User: The target is a four-helix bundle copper-binding protein from Colwelliaceae.

Target sequence: MSDELKSDTKARRNLLKGLLATSAVMAAAPVLSAQDHSHHHHQMTKINKALVNIANECTQHGDECIDHCIELFKSGDTTVARCAETVNEMIVMCHALAKMGTYQSEQLVAVAKICIDVCEVCAEECGKHSKHPQCKACEASCLECIEECKKIIS

Starting binder: DIEEPKELLQFFKNMLADTKLQLREIDREGDQSAETRSRRQILLDGRAFFRDVIAFLKRRIERMKAAA

A model of the two together, with the target as the first chain:
Amino acid sequence: MSDELKSDTKARRNLLKGLLATSAVMAAAPVLSAQDHSHHHHQMTKINKALVNIANECTQHGDECIDHCIELFKSGDTTVARCAETVNEMIVMCHALAKMGTYQSEQLVAVAKICIDVCEVCAEECGKHSKHPQCKACEASCLECIEECKKIIS
Amino acid sequence: DIEEPKELLQFFKNMLADTKLQLREIDREGDQSAETRSRRQILLDGRAFFRDVIAFLKRRIERMKAAA
Repeated sequence: MSDELKSDTKARRNLLKGLLATSAVMAAAPVLSAQDHSHHHHQMTKINKALVNIANECTQHGDECIDHCIELFKSGDTTVARCAETVNEMIVMCHALAKMGTYQSEQLVAVAKICIDVCEVCAEECGKHSKHPQCKACEASCLECIEECKKIIS
Repeated sequence: DIEEPKELLQFFKNMLADTKLQLREIDREGDQSAETRSRRQILLDGRAFFRDVIAFLKRRIERMKAAA
């Protein structure tokens, strides 16, 4: 087998194993010794830890914001529809950001660049509805996430 | 500019394909233990996650093409 094929397969397996590290799947991966040397799978930098913390807060506040938007929709109020769309996309990408940061993925910078754009749009839309505490909290988390992402990119 | 999101999309597509392969292997072996059921659920959660990221990246790339 070519070395390039083995390298691509190894990188995908390492990421998948890292994304499943909250489970027992890591115990079934006897080739982890090559990755342990980097300490990247077991330790996080201070910057990555701050990024993961705010990314998780964003998904948490985003979920609460979506729940609130759904209650408004049920009452016939659709004024937050655009906000809900942007929060939904933010949740997806902040989940990816948290996982890439936790596992110190080579894809972290690429995801962080996208997260800046997504969080900017989300913060703007949530800011239009700041009378709702859930939207205000989501806006604040998005703004903080942008700042942490910029640290990763620089 | 559009190359980086396209490369990221391919990365997550590869992860999804690997997840699907592992699920097929578990299903071929038959689910006899709690450990296997737990591992299978983790793979299902990963599959859902990869699908969500892939769907978003596809929409983002289409928006970038439309803006160009």

Advisor: All structures and outcomes here come from computational predictions of the interface, not from measurements.

User: What does E25I do in the binder's first helix?

Advisor: E25 has no consistent contact with the target. The mutation is predicted to be neutral and is not kept. The binder shifts, but isoleucine finds no partner either.

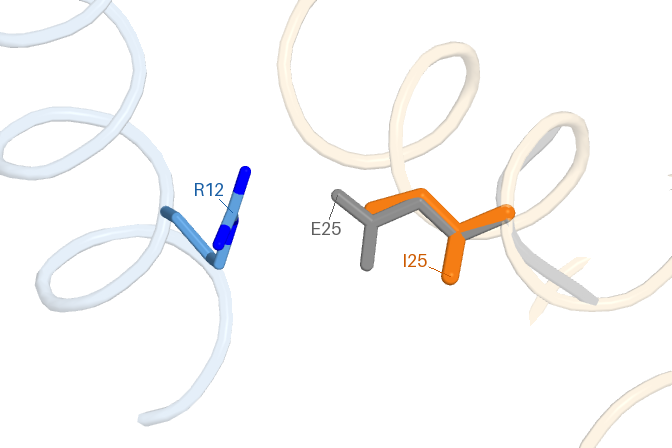
E25I near target R12, with the old side chain gray, the new one orange and target residues blue. The close-ups each come from a single predicted structure, whose polar contacts are dashed; the description keeps to bonds found in a majority of the models.

User: What about R60Y, in the second helix?

Advisor: R60 lies against target I114 and forms a salt bridge with D117. Predicted binding is much stronger, making this the best design so far. Tyrosine keeps both partners, now hydrogen-bonding to D117, and binder M15 meets target A27 in a shifted pose. The ring probably suits hydrophobic I114 while its hydroxyl satisfies the neighboring acid.

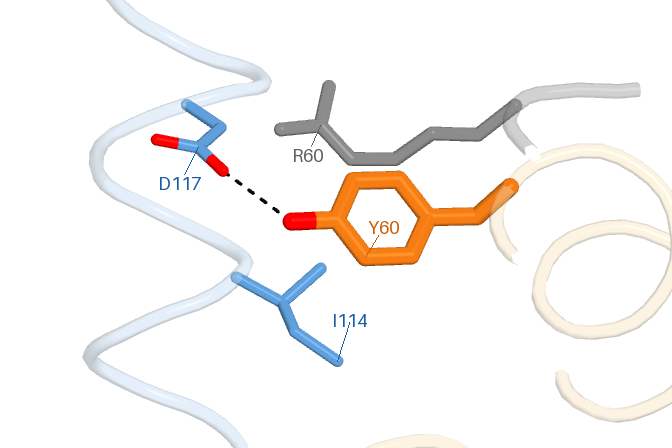
R60Y with target I114 and D117.

User: And adding E4G with D52I?

Advisor: Binder E4 touches target A110 and pairs with K113, while D52 grazes target V92. The pair is predicted to destabilize the complex. I52 rests against V92, but glycine loses both contacts. The missing salt bridge or a floppier helix could be responsible, though neither mutation is isolated.

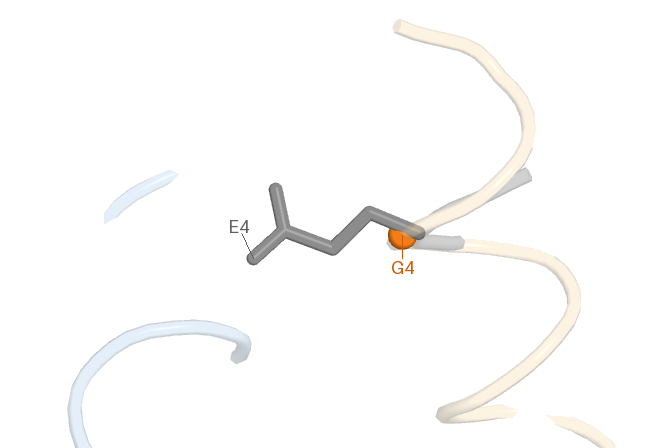
E4G, with no target residue close enough to show.

User: How do F49Y and R63P fare together?

Advisor: F49 sits against target H95, A96 and K99, and R63 forms a salt bridge with target E89. Predicted binding is far weaker. Y49 keeps its neighbors, whereas proline loses the bridge and may distort the helix. Either mutation could contribute.

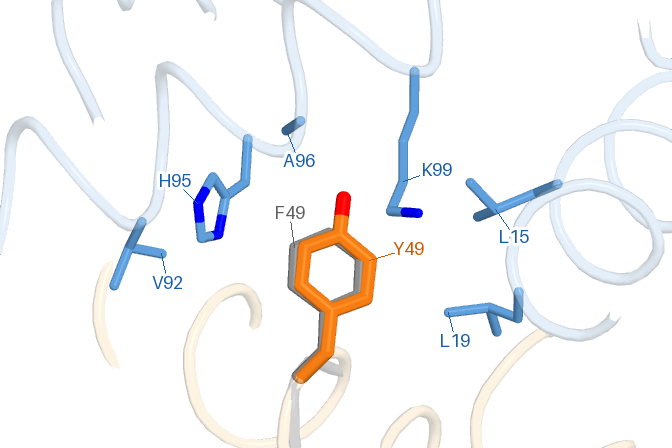
F49Y among target V92, H95, A96 and K99.

User: What happens with F11Y?

Advisor: F11 contacts target A28 and Q107. Predicted binding is essentially unchanged. Tyrosine retains only Q107, suggesting that the A28 contact matters little.

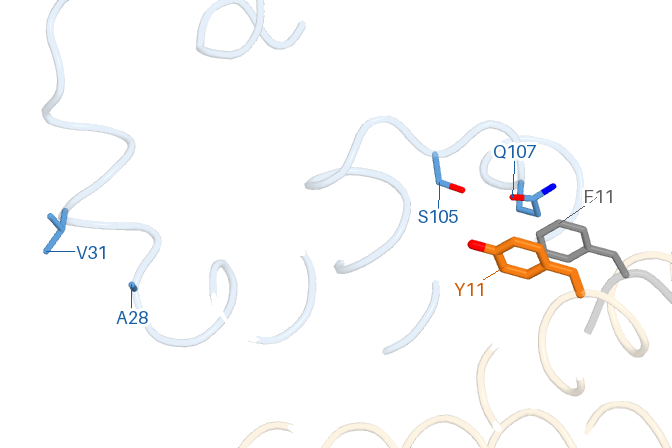
F11Y near target A28 and Q107.

User: And T19W?

Advisor: Binder T19 has no regular target partner. Tryptophan is predicted to be neutral. It only brushes target M26, probably burying too little surface to help.

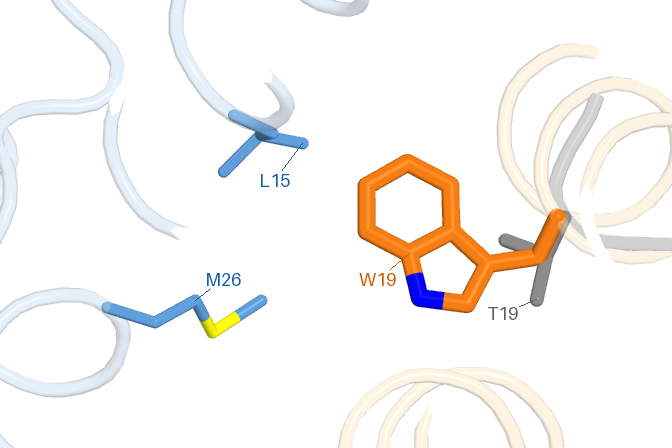
T19W near target L15 and M26.

User: What about E4Y with V53M?

Advisor: Binder E4 contacts target A110 and K113, while V53 lightly touches target V92, M93 and A96. This mutant is predicted to bind more weakly, so only R60Y carries forward. Y4 lies against target A110, K113 and I114, and M53 against M93 and A96. That packing may not repay the lost K113 salt bridge, although methionine could also be at fault.

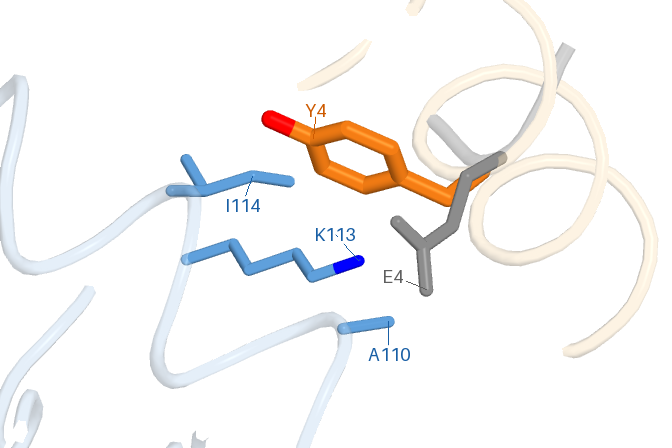
E4Y with target A110, K113 and I114.

User: What if L21D is combined with E25I?

Advisor: Neither original residue consistently touches the target. Together the mutations are predicted to stabilize the complex, and both join the best design so far. The new side chains also lack steady partners, so direct contacts do not explain the gain. It may come from a shifted pose, in which binder F11 reaches target R12 and L15, and binder N14 reaches R12.

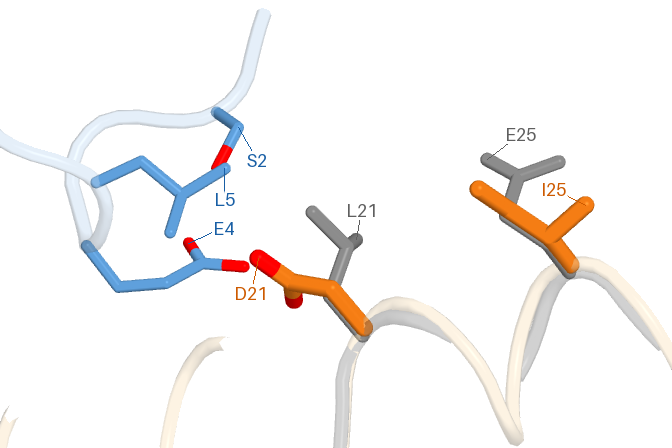
L21D and E25I near target S2, E4 and L5.

User: On that background, what does F11V do?

Advisor: F11 now touches target R12, L15 and Q107. Valine is predicted to be deleterious. It keeps only Q107, and binder M15 loses target R12, L15 and L16. A large ring may help position this stretch of helix.

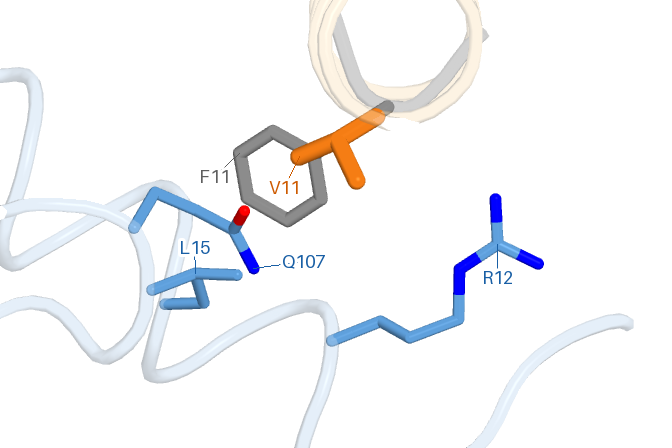
F11V with target R12, L15 and Q107.

User: And F49D?

Advisor: The F49 ring rests on target H95, A96 and K99. Predicted binding stays about the same, and phenylalanine is retained. Aspartate touches only K99 but forms a salt bridge with it, plausibly offsetting the lost packing.

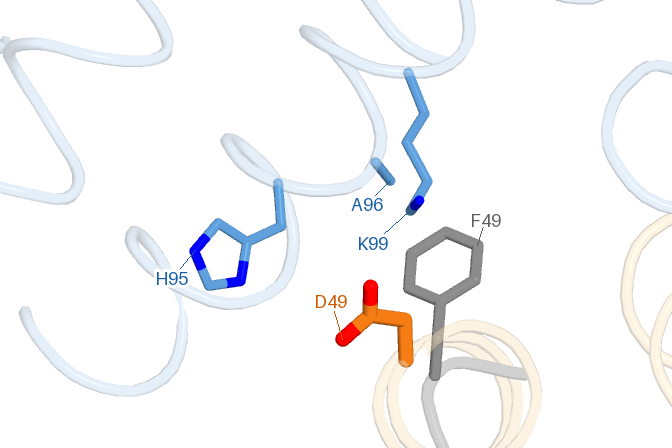
F49D with target H95, A96 and K99.

User: How does L8M fare?

Advisor: L8 nestles against target Q107, A110 and V111. Methionine is predicted to destabilize the complex greatly. It trades Q107 for target I114, a small change for so large an effect. Perhaps branched leucine fits better than a longer, flexible chain.

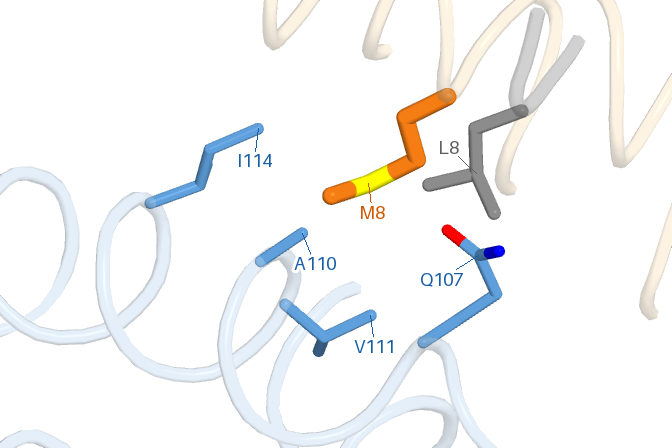
L8M among target Q107, A110, V111 and I114.

User: What about D18I?

Advisor: D18 forms a salt bridge with target R12. The change is predicted to be neutral and is set aside. Isoleucine meets target L19, while binder F11 and N14 lose R12. New hydrophobic contact may balance those losses.

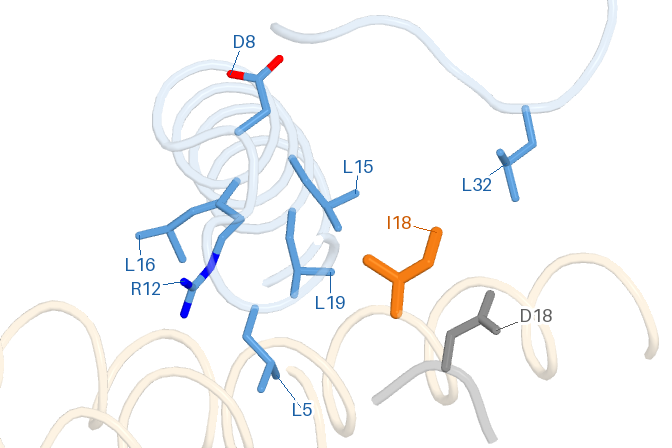
D18I near target R12, L15, L16 and L19.

User: What does F49Y do alone?

Advisor: F49 again starts against target H95, A96 and K99. Predicted binding is much weaker. Tyrosine loses H95, and the shifted first helix gives up contacts with target R12 and L15. Since aspartate is tolerated, the likely problem is room for the added hydroxyl rather than polarity itself.

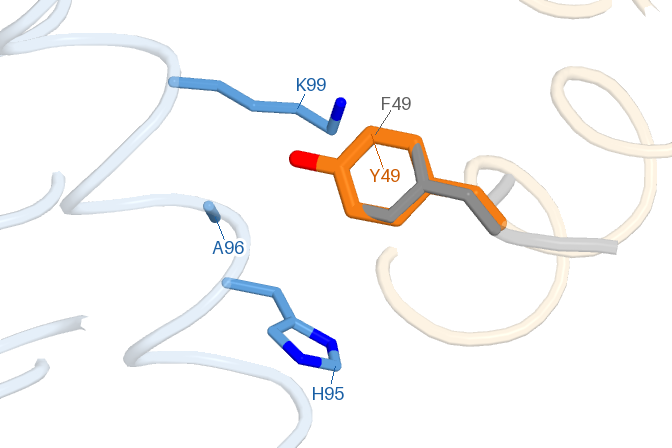
F49Y with target H95, A96 and K99.

User: And F11Y together with I42L?

Advisor: F11 touches target R12, L15 and Q107, and I42 touches target L20. Predicted binding hardly changes, so neither is kept. Y11 holds only Q107, and L42 skims target A24. The ring's contacts with R12 and L15 thus appear dispensable.

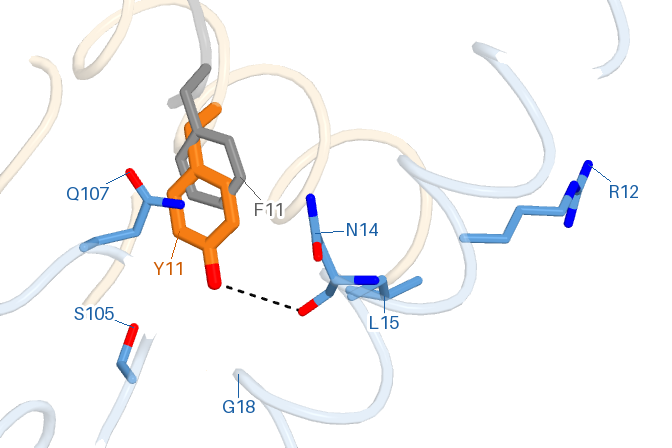
F11Y near target R12, L15 and Q107.

User: What about I42V?

Advisor: I42 leans on target L20. Shortening it is predicted to be neutral. Valine just grazes target L19, suggesting that this position contributes little in this pose.

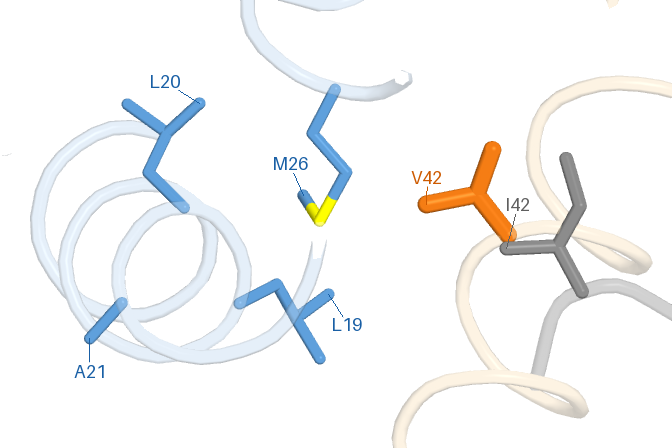
I42V near target L19 and L20.

User: How does F11M compare?

Advisor: F11 lies against target R12, L15 and Q107. Predicted binding is weaker with methionine. Only its Q107 contact survives, and binder N14 and M15 lose contacts too. With tyrosine tolerated and valine disfavored, an aromatic ring seems to be what matters.

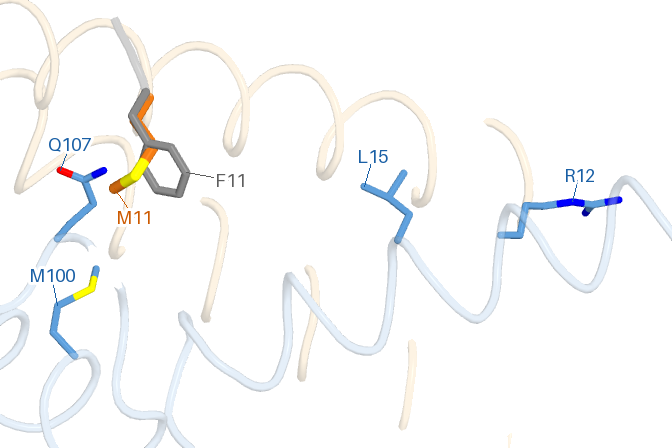
F11M with target R12, L15, M100 and Q107.

User: What happens with R39D?

Advisor: R39 makes only glancing contact with target L20. The mutation is predicted to be beneficial and gives the best design so far. Aspartate sits against target R13 and K17, forming a salt bridge with K17. As the pose shifts, binder Q22 hydrogen-bonds to target R13 and the T9 backbone, and binder D18 meets target L16, though some contacts with target R12 and L15 disappear. An acid probably suits this positive patch, which would repel arginine.

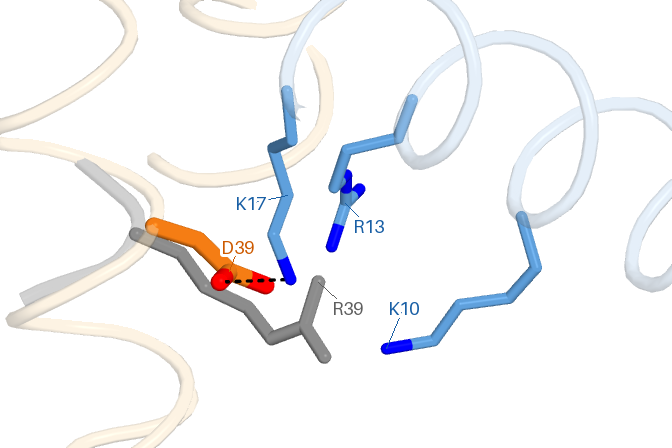
R39D with target K10, R13 and K17.

User: What about adding L8P and L43Q?

Advisor: L8 contacts target Q107, A110 and V111, and L43 contacts target L16. The pair is predicted to be strongly deleterious. The binder cannot be placed reliably, so its new contacts are unknown. Proline may disrupt the first helix, and glutamine may suit the hydrophobic L16 poorly.

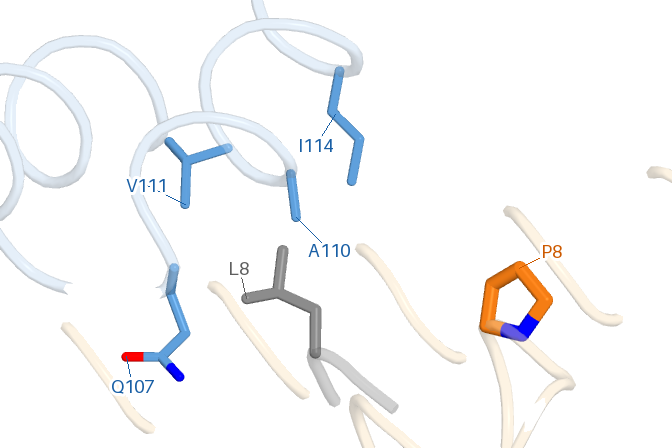
L8P overlaid on the earlier pose, with target Q107, A110, V111 and I114.

User: And D18E with F49V?

Advisor: D18 rests on target L16, and F49 on target H95, A96 and K99. Predicted binding is weaker. E18 has no steady partner, and V49 keeps only K99. Valine may give up the ring's packing without aspartate's compensating charge, but D18E could share the blame.

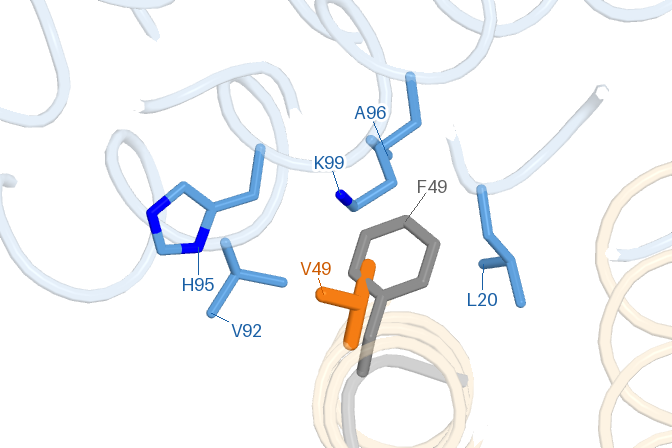
F49V near target H95, A96 and K99.

User: Which design is best overall?

Advisor: The one carrying L21D, E25I, R39D and R60Y, whose predicted binding is much stronger than the starting binder's, with a confidently modelled interface.

Its sequence: DIEEPKELLQFFKNMLADTKDQLRIIDREGDQSAETRSDRQILLDGRAFFRDVIAFLKRYIERMKAAA

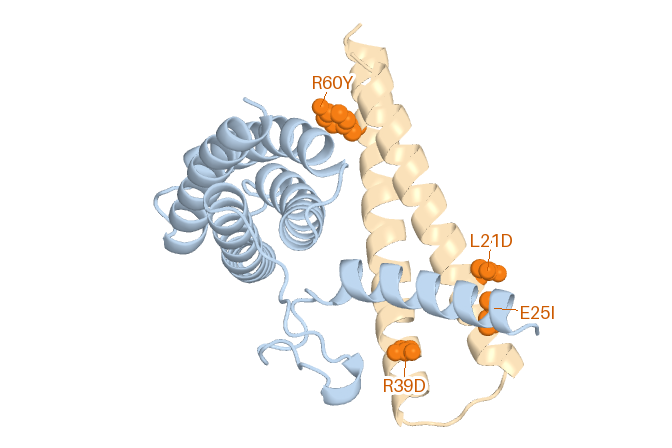
The final complex, with the target pale blue, the binder pale orange and the mutated side chains as orange spheres.

User: What does this target want from a binder?

Advisor: The predictions favor hydrophobic packing bordered by complementary charges. On the binder's first helix, that means leucine at 8 against target Q107, A110 and V111, and an aromatic ring at 11. Glutamate at 4, facing target K113, also looks useful, though it is only changed in double mutants. Binder D21 and I25 are favored as a pair, possibly through the pose.

On the second helix, the predictions favor tyrosine at 60 against target I114 and D117, and aspartate at 39 beside target R13 and K17. Position 49 accepts phenylalanine for packing or aspartate for pairing with target K99. Binder F56 covers target M93, I114 and V118, while binder R59 and R63 pair with target E89, but none of these three is varied alone.

The changes to avoid are methionine at 8, valine or methionine at 11, tyrosine at 49 and probably proline within either helix.